The binder, a nanobody (VHH), covered a patch of strands and loops on a bacterial VOC family protein. This surface combined a loop rich in acidic residues, a pair of tryptophans, an arginine on a strand and a second polar loop.

Target sequence: MKLNQVTVTVDNMDAAIAFYERLGMTLIVHTHERYARFELPGGETFSLHLGDRPGTDGPALYFEVENVDTEYDRLRRAGIEFDTEPVTQSWLWREAWFSDPAGNRLCLYRAGENRRFPPWRKKG

Starting nanobody: QVQLVESGGGLVQAEGSLRLSCLVSGDVLPILAMGWYRQAPGKQREFVARIASTGRTRYADSVRGRFTISKDNSKKTLYLQMGSLQPEDTAVYYCRLDSYYGYWGQGTQVTVSS

Modelled complex:
């Protein structure tokens, strides 16, 4: 089983498409102004569905990058407004948070071995 | 448990001013941003203003220049200074806190009479 596709709700499809293309995603499906699907460089897919639900009520979404600080600087220069600077959290993940136009919470992160094998990993 | 408690709402005449406050109680880590939304009867909740943890602010076009969002981290309090109020600003105003989860306050009524 692989978790490699997520769909989020947006309230303005054109603005959302422009935003995610600026992040470096490739639009691969666009149907009736109500649905869009993107491909990420690693082969994961990500979709938008037009709706009225505020994005802030959806799940937080994490996008792994090789270096959070470098990608943060690159995206900031591309016009992305971040909510935080890069911070290394006490759980050993480096994170930088931002939002899409609909309020979906997004995180650039890098955790390395600590994603699956932190020192406090449950045994068994 | 995280709670957001708004205060400062009320009845005010057009062109008047009000200052809303939102007190954050409980431990929330991390705080990514805080903001204000409003909802008039029969309408959808709409964005008003937001302040990111970096201090960067954003405003809806309808309130830019009239409203000012600010925060006091030592008091764990978010503020909305509302000036030049008009009848169309009448709504319930909600505090929003963005963390790993999103949190809403219960709202405070603002009524602007002509």

All structures were computer models, and every effect on binding was predicted from them rather than measured. Residues are numbered sequentially along each chain, not by an antibody scheme. Each mutant was made from, and compared with, the best design so far, called the incumbent.

## Mutant 1: Y100V

Binder Tyr100, in CDR3, lay against target Trp91 and Trp97 and hydrogen-bonded to Glu95, while its backbone bonded to Arg105. With valine there, predicted affinity rose, and this mutant became the incumbent.

Val100 kept only the Trp97 and Arg105 contacts, but binder Leu29 now reached target Trp91, and binder Pro30 met both tryptophans. The smaller side chain probably let CDR1 settle onto this aromatic patch. That apparently outweighed the lost hydrogen bonds, which included those from the side chains of binder Arg50 and Ser53 to target Ser99 and Asp83, respectively.

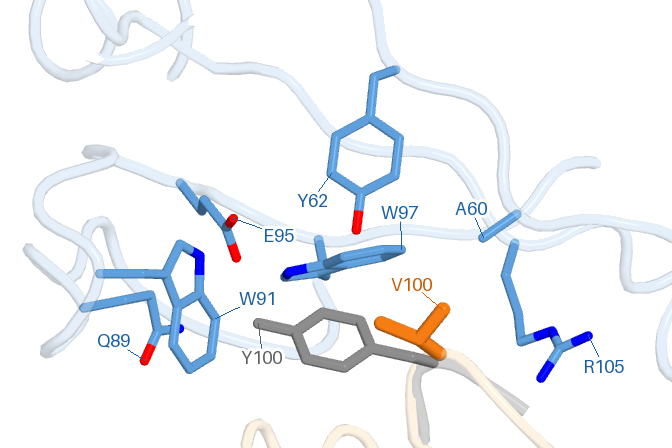
Y100V near target Trp91, Glu95, Trp97 and Arg105, with the old side chain gray, the new one orange and target residues blue. Dashes in these pictures mark polar contacts in a single prediction; a bond that most other predictions lack is treated as absent in the text.

## Mutant 2: R50E

Binder Arg50, in CDR2, formed a salt bridge with target Asp83. Reversing its charge was predicted to be very harmful. The mutant could not be placed reliably on the target, plausibly because glutamate both removed the bridge and brought a negative charge up to an acidic loop.

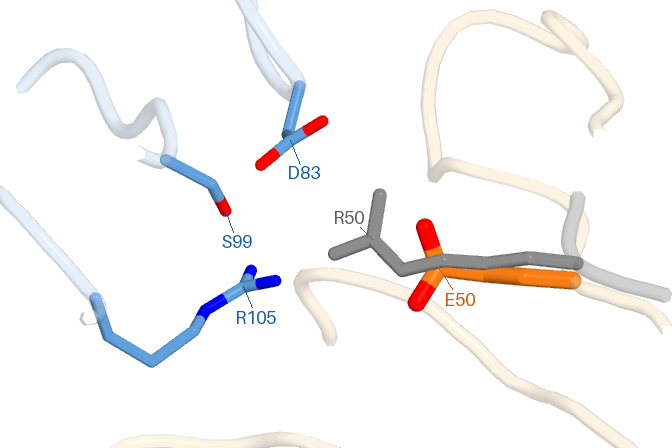
R50E with target Asp83, Ser99 and Arg105.

## Mutant 3: L29F

In CDR1, binder Leu29 rested against target Trp91. The phenylalanine mutant was expected to be a weaker binder and was set aside. Phe29 only grazed the tryptophan, suggesting that a useful nonpolar contact had loosened.

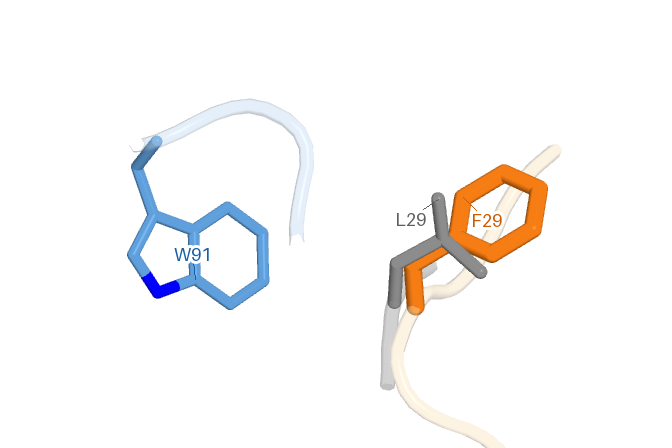
L29F beside target Trp91.

## Mutant 4: T54Y

Binder Thr54, in CDR2, touched target Thr84 and shared a backbone hydrogen bond with Asp83. Predicted binding was greatly reduced by tyrosine. No dependable model of the complex emerged. A broad, rigid ring may be hard to accommodate where the two backbones approach so closely.

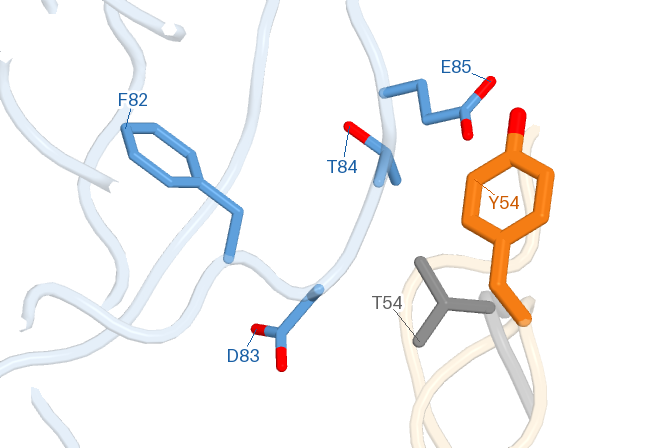
T54Y with target Phe82, Asp83, Thr84 and Glu85.

## Mutant 5: L29G/S99R

Binder Leu29 contacted target Trp91, and the backbone of binder Ser99, in CDR3, bonded to target Arg105. Together, the changes had a strongly negative predicted effect.

Gly29 made no lasting contact and binder Pro30 left target Trp97, although Arg99 kept the backbone bond and binder Ser53 regained its bond to target Asp83. Thinner cover over the tryptophans was a likely cost, but the added positive charge near target Arg105 could also have contributed.

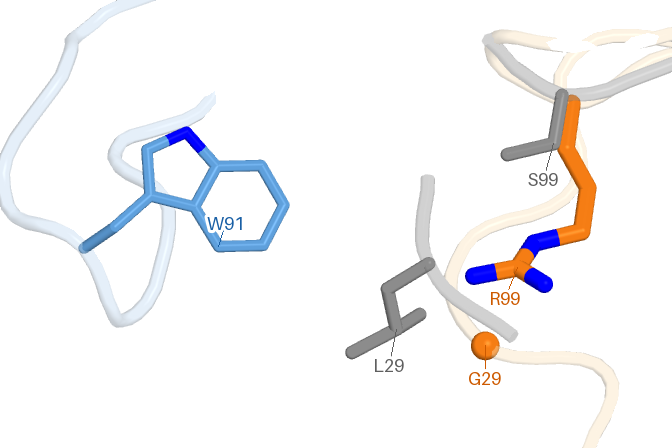
L29G/S99R, with target Trp91 drawn.

## Mutant 6: R50H/T54Y

Both positions faced the target's acidic loop, binder Arg50 pairing with Asp83 and binder Thr54 contacting Asp83 and Thr84. Predicted affinity fell steeply, and the binding geometry was left uncertain. Histidine, shorter and mostly uncharged, would be a poor salt-bridge partner. However, T54Y alone had produced a large predicted loss, so the effect of R50H could not be separated.

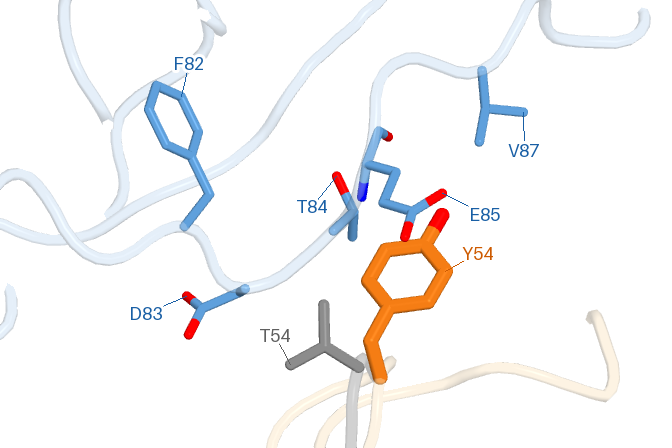
T54Y, with the mutant laid onto the earlier design's pose, near target Asp83, Thr84, Glu85 and Val87.

## Mutant 7: L32R

Binder Leu32, in CDR1, sat against target Trp97 and Arg105. Arginine here was expected to make a much weaker binder. The modelling gave no trustworthy complex. The change presumably replaced a snug nonpolar contact with a charge that was costly to bury and repelled by target Arg105.

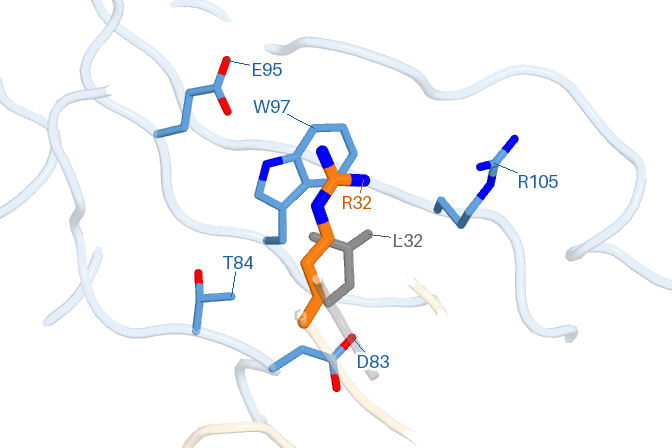
L32R among target Asp83, Glu95, Trp97 and Arg105.

## Mutant 8: L32I/T54I

Binder Leu32 touched target Trp97 and Arg105, while binder Thr54 met Thr84 and the Asp83 backbone. Predicted binding was improved by the pair of isoleucines, and both were carried forward in the new incumbent.

Ile32 stayed on target Trp97 and exchanged Arg105 for Asp83. Ile54 preserved the backbone bond and lay along target Asp83 and Glu85. Isoleucine branches close to the backbone, as threonine does, but offers more nonpolar surface, so a closer fit against the loop was a reasonable explanation. Neither change was tested alone.

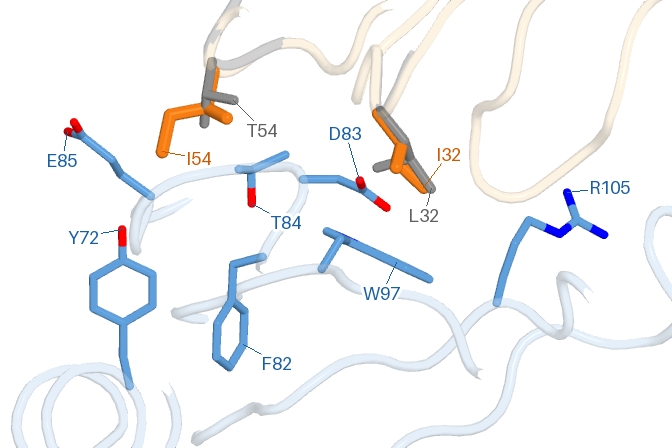
L32I/T54I with target Asp83, Thr84, Glu85, Trp97 and Arg105.

## Mutant 9: L29Y

Binder Leu29 still leaned on target Trp91. Tyrosine was predicted to be harmless but offered no clear gain, so leucine stayed. Tyr29 maintained the contact, showing that an aromatic ring could fit here in the model. The contacts did not reveal why it held on where phenylalanine, in an earlier incumbent, had slipped.

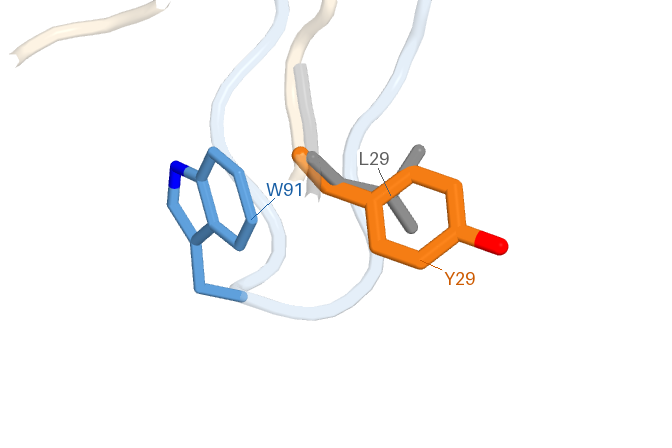
L29Y next to target Trp91.

## Mutant 10: I31Y/R56L

Binder Ile31, in CDR1, only brushed target Thr84. Binder Arg56, in CDR2, formed salt bridges with target Glu81 and Asp83 and a hydrogen bond to the Phe82 backbone. The double change was predicted to be severely harmful.

Its position on the target could not be established. Leucine can make none of the arginine's polar interactions, which made R56L the likelier cause, although the bulk of Tyr31 could not be excluded.

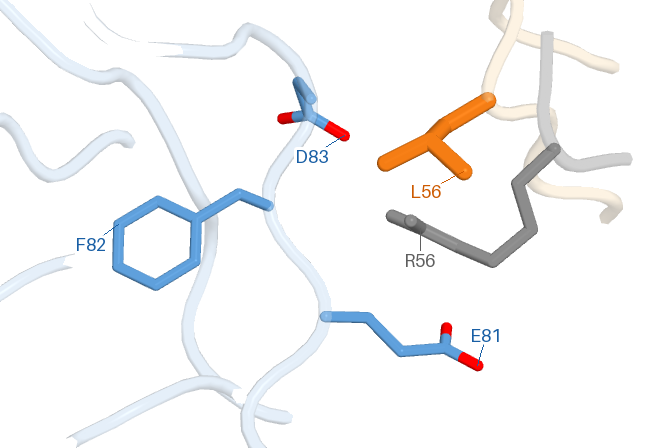
R56L with target Glu81, Phe82 and Asp83.

## Mutant 11: Y101I

Binder Tyr101, in CDR3, made only glancing contact with target Arg105. The predicted effect of isoleucine was positive, and this mutant took over as incumbent.

The backbone of Ile101 now hydrogen-bonded to target Arg105, joining those of binder Ser99 and Val100. Because the new bond came from the main chain, the side chain probably acted indirectly, letting CDR3 fit more closely around the arginine.

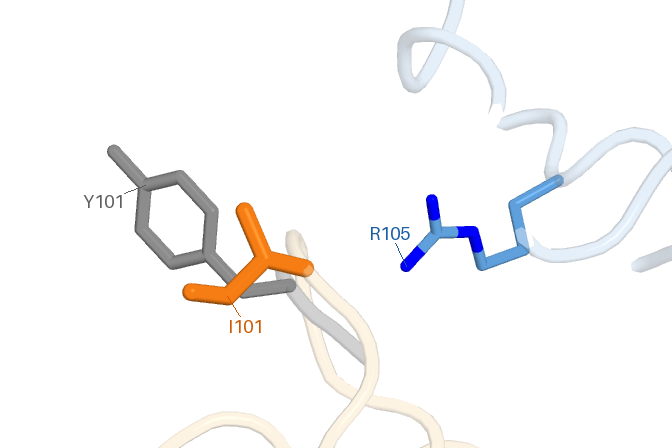
Y101I beside target Arg105.

## Mutant 12: D98Y

Binder Asp98, also in CDR3, lay at the edge of contact with target Arg105. On its replacement by tyrosine, predicted affinity fell.

Tyr98 found no stable partner, and binder Arg96 lost its hold on target Thr56 while moving away from Arg105. Despite its slight direct contact, the aspartate may have helped to organize the loop or offset the nearby positive charges.

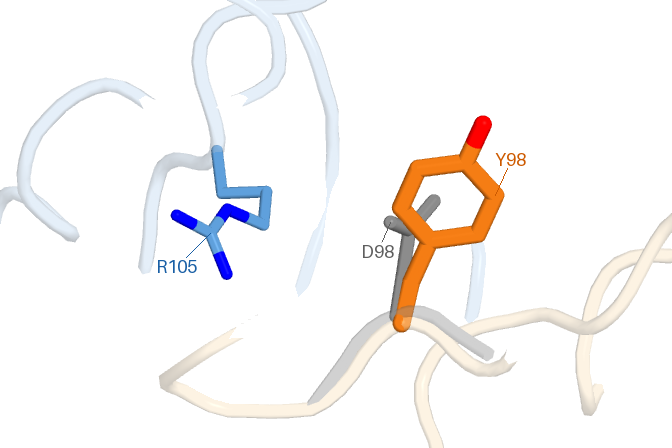
D98Y near target Arg105.

## Mutant 13: R96W/D98Y

Binder Arg96, in CDR3, touched target Thr56, bonded to its backbone and formed a salt bridge with Asp57, though it also lay near the like charge of Arg105. Binder Asp98 skimmed that same arginine. Predicted binding was sharply reduced.

Trp96 retained only the packing against target Thr56. Tyr98 met target Arg105 and bonded to the Gly103 backbone, but binder Ile101 lost its bond to Arg105. Two large rings may have distorted CDR3, and the new contacts evidently did not compensate.

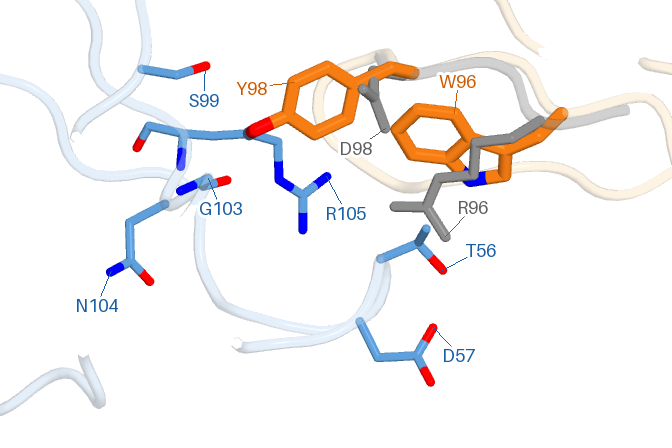
R96W/D98Y with target Thr56, Asp57, Gly103 and Arg105.

## Mutant 14: S99P

Binder Ser99 engaged target Arg105 through its backbone. Proline had a large negative predicted effect, and no convincing arrangement of the two proteins was found. Proline restricts the main chain and lacks an amide hydrogen, so it probably disrupted the CDR3 shape needed for the bonds to Arg105.

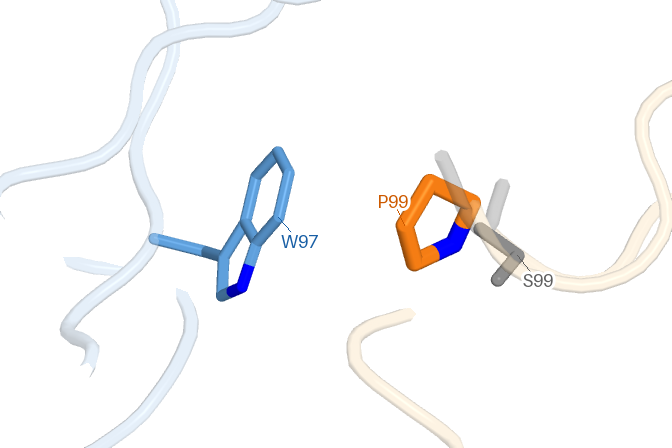
S99P with target Trp97.

## Mutant 15: I54R

Binder Ile54 ran along target Asp83, Thr84 and Glu85, with a backbone bond to Asp83. The arginine mutant was expected to be a weaker binder.

Arg54 kept these contacts and added a hydrogen bond to target Tyr72, but came close to the positive charge of target Arg76. Binder Arg56 lost its bonds to target Phe82 and Asp83, and binder Ile101 its bond to Arg105. Repulsion and these losses probably outweighed the gain, even beside an acidic loop.

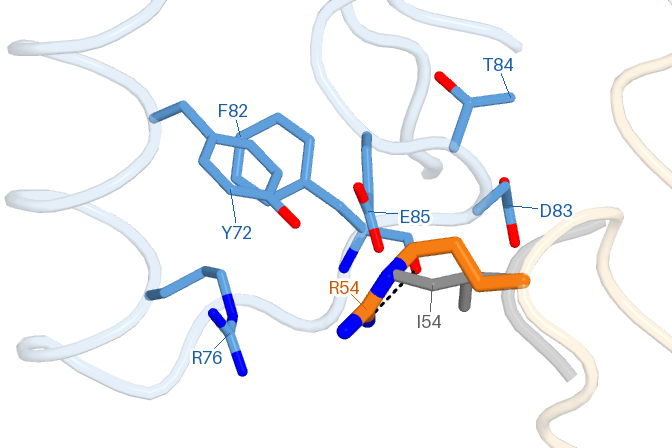
I54R with target Tyr72, Arg76, Asp83, Thr84 and Glu85.

## Mutant 16: L29Y

Tyrosine again replaced binder Leu29 against target Trp91, this time in the incumbent carrying Y101I. Predicted binding was essentially unchanged, and the change was not kept. Tyr29 once more rested on the tryptophan, apparently doing the same job as leucine.

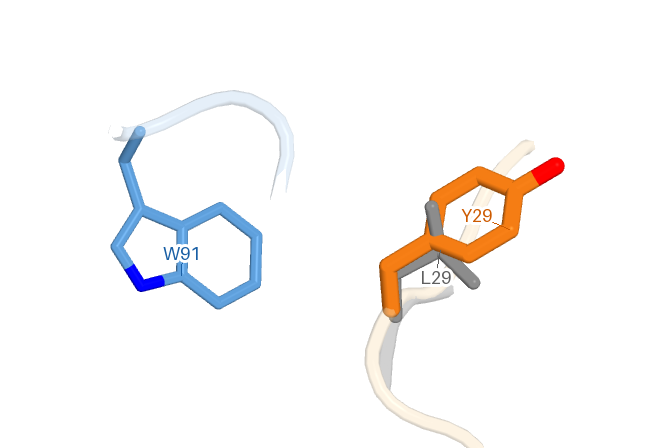
L29Y alongside target Trp91.

## Mutant 17: R50N/V100I

Binder Arg50 supplied a salt bridge to target Asp83, while binder Val100 touched Trp97 and bonded through its backbone to Arg105. Predicted affinity fell a long way.

Asn50 had no consistent contact with the target. Ile100 reproduced the valine's contacts, although binder Ile101 lost its bond to target Arg105. The missing salt bridge was the likelier cause, as every mutant lacking Arg50 had fared badly, but V100I was not tested separately.

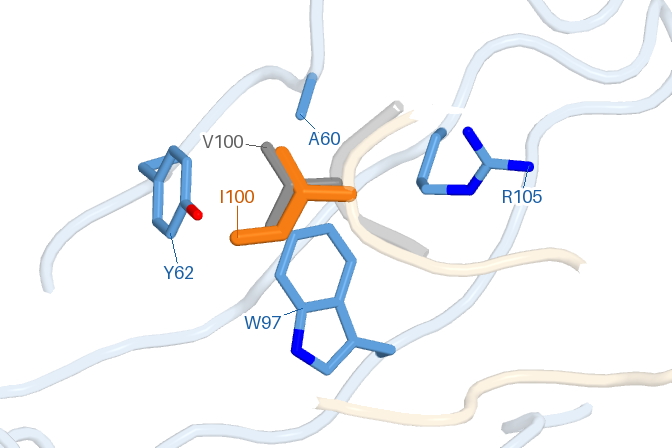
V100I with target Ala60, Tyr62, Trp97 and Arg105.

## Mutant 18: L29Y/R96W

Binder Leu29 contacted target Trp91, and binder Arg96 engaged Thr56 and Asp57 while lying near Arg105. The combination was predicted to be roughly harmless, and the incumbent stayed.

Tyr29 remained on target Trp91. Trp96 gave up the arginine's polar bonds but touched target Thr56, as did binder framework residues Tyr37 and Trp104. Binder Asp98 gained a salt bridge to target Arg105, while binder Ser99 and Ile101 lost their backbone bonds to it. These gains and losses seemed to balance. The new bridge was impossible in R96W/D98Y, which may explain that mutant's poorer showing.

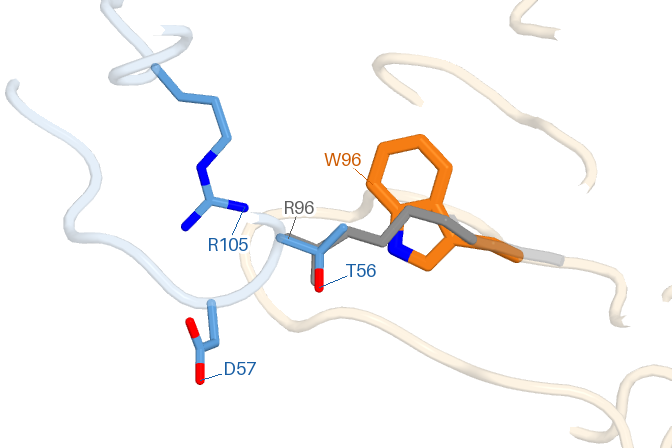
R96W with target Thr56, Asp57 and Arg105.

## Mutant 19: I54L/G102L

Binder Ile54 lined target Asp83 to Glu85, and binder Gly102, in CDR3, scarcely reached Arg105. With leucine at both positions, predicted binding was about the same, so neither change was adopted.

Leu54 matched the isoleucine's contacts, and Leu102 reached target Asp57 and Arg105. Meanwhile, binder Arg56 lost its bond to target Phe82, and binder Arg96 drew back from Thr56 and Arg105. The added packing may simply have offset the losses.

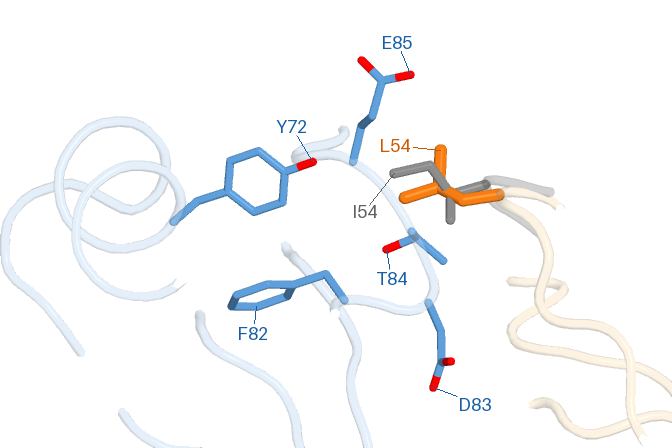
I54L with target Tyr72, Asp83, Thr84 and Glu85.

## The final design and the target's preferences

The best design was the incumbent from mutant 11, carrying L32I/T54I/Y100V/Y101I. Its interface was modelled with confidence, and it was expected to be a much stronger binder than the starting nanobody.

Final sequence: QVQLVESGGGLVQAEGSLRLSCLVSGDVLPIIAMGWYRQAPGKQREFVARIASIGRTRYADSVRGRFTISKDNSKKTLYLQMGSLQPEDTAVYYCRLDSVIGYWGQGTQVTVSS

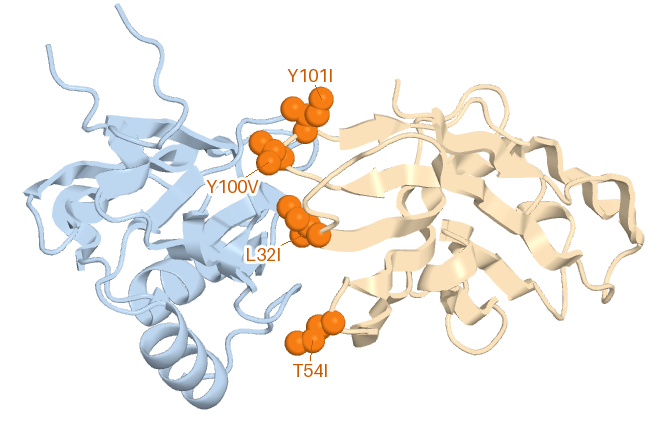
The whole final complex, with the target pale blue, the binder pale orange and side chains that differ from the start as orange spheres.

At the target's acidic loop, the predictions favored arginines at binder positions 50 and 56, paired with target Asp83 and Glu81, although Arg56 was replaced only in a double mutant. Binder position 54 suited an aliphatic residue, isoleucine or leucine, with its backbone bonded to target Asp83.

Over target Trp91 and Trp97, they favored nonpolar cover from the binder: leucine or tyrosine at 29, the original Pro30, isoleucine at 32 and a compact valine at 100. Target Arg105 was best met by the backbone of binder residues 99 to 101, with isoleucine at 101 and Asp98 retained nearby. Binder Arg96 appeared replaceable by tryptophan while Asp98 remained.

The predictions argued against removing or reversing the charge at binder position 50, and against arginine at 32 or 54, where the target has positive charges of its own nearby. They also disfavored tyrosine at 54 or 98, phenylalanine at 29 and proline at 99.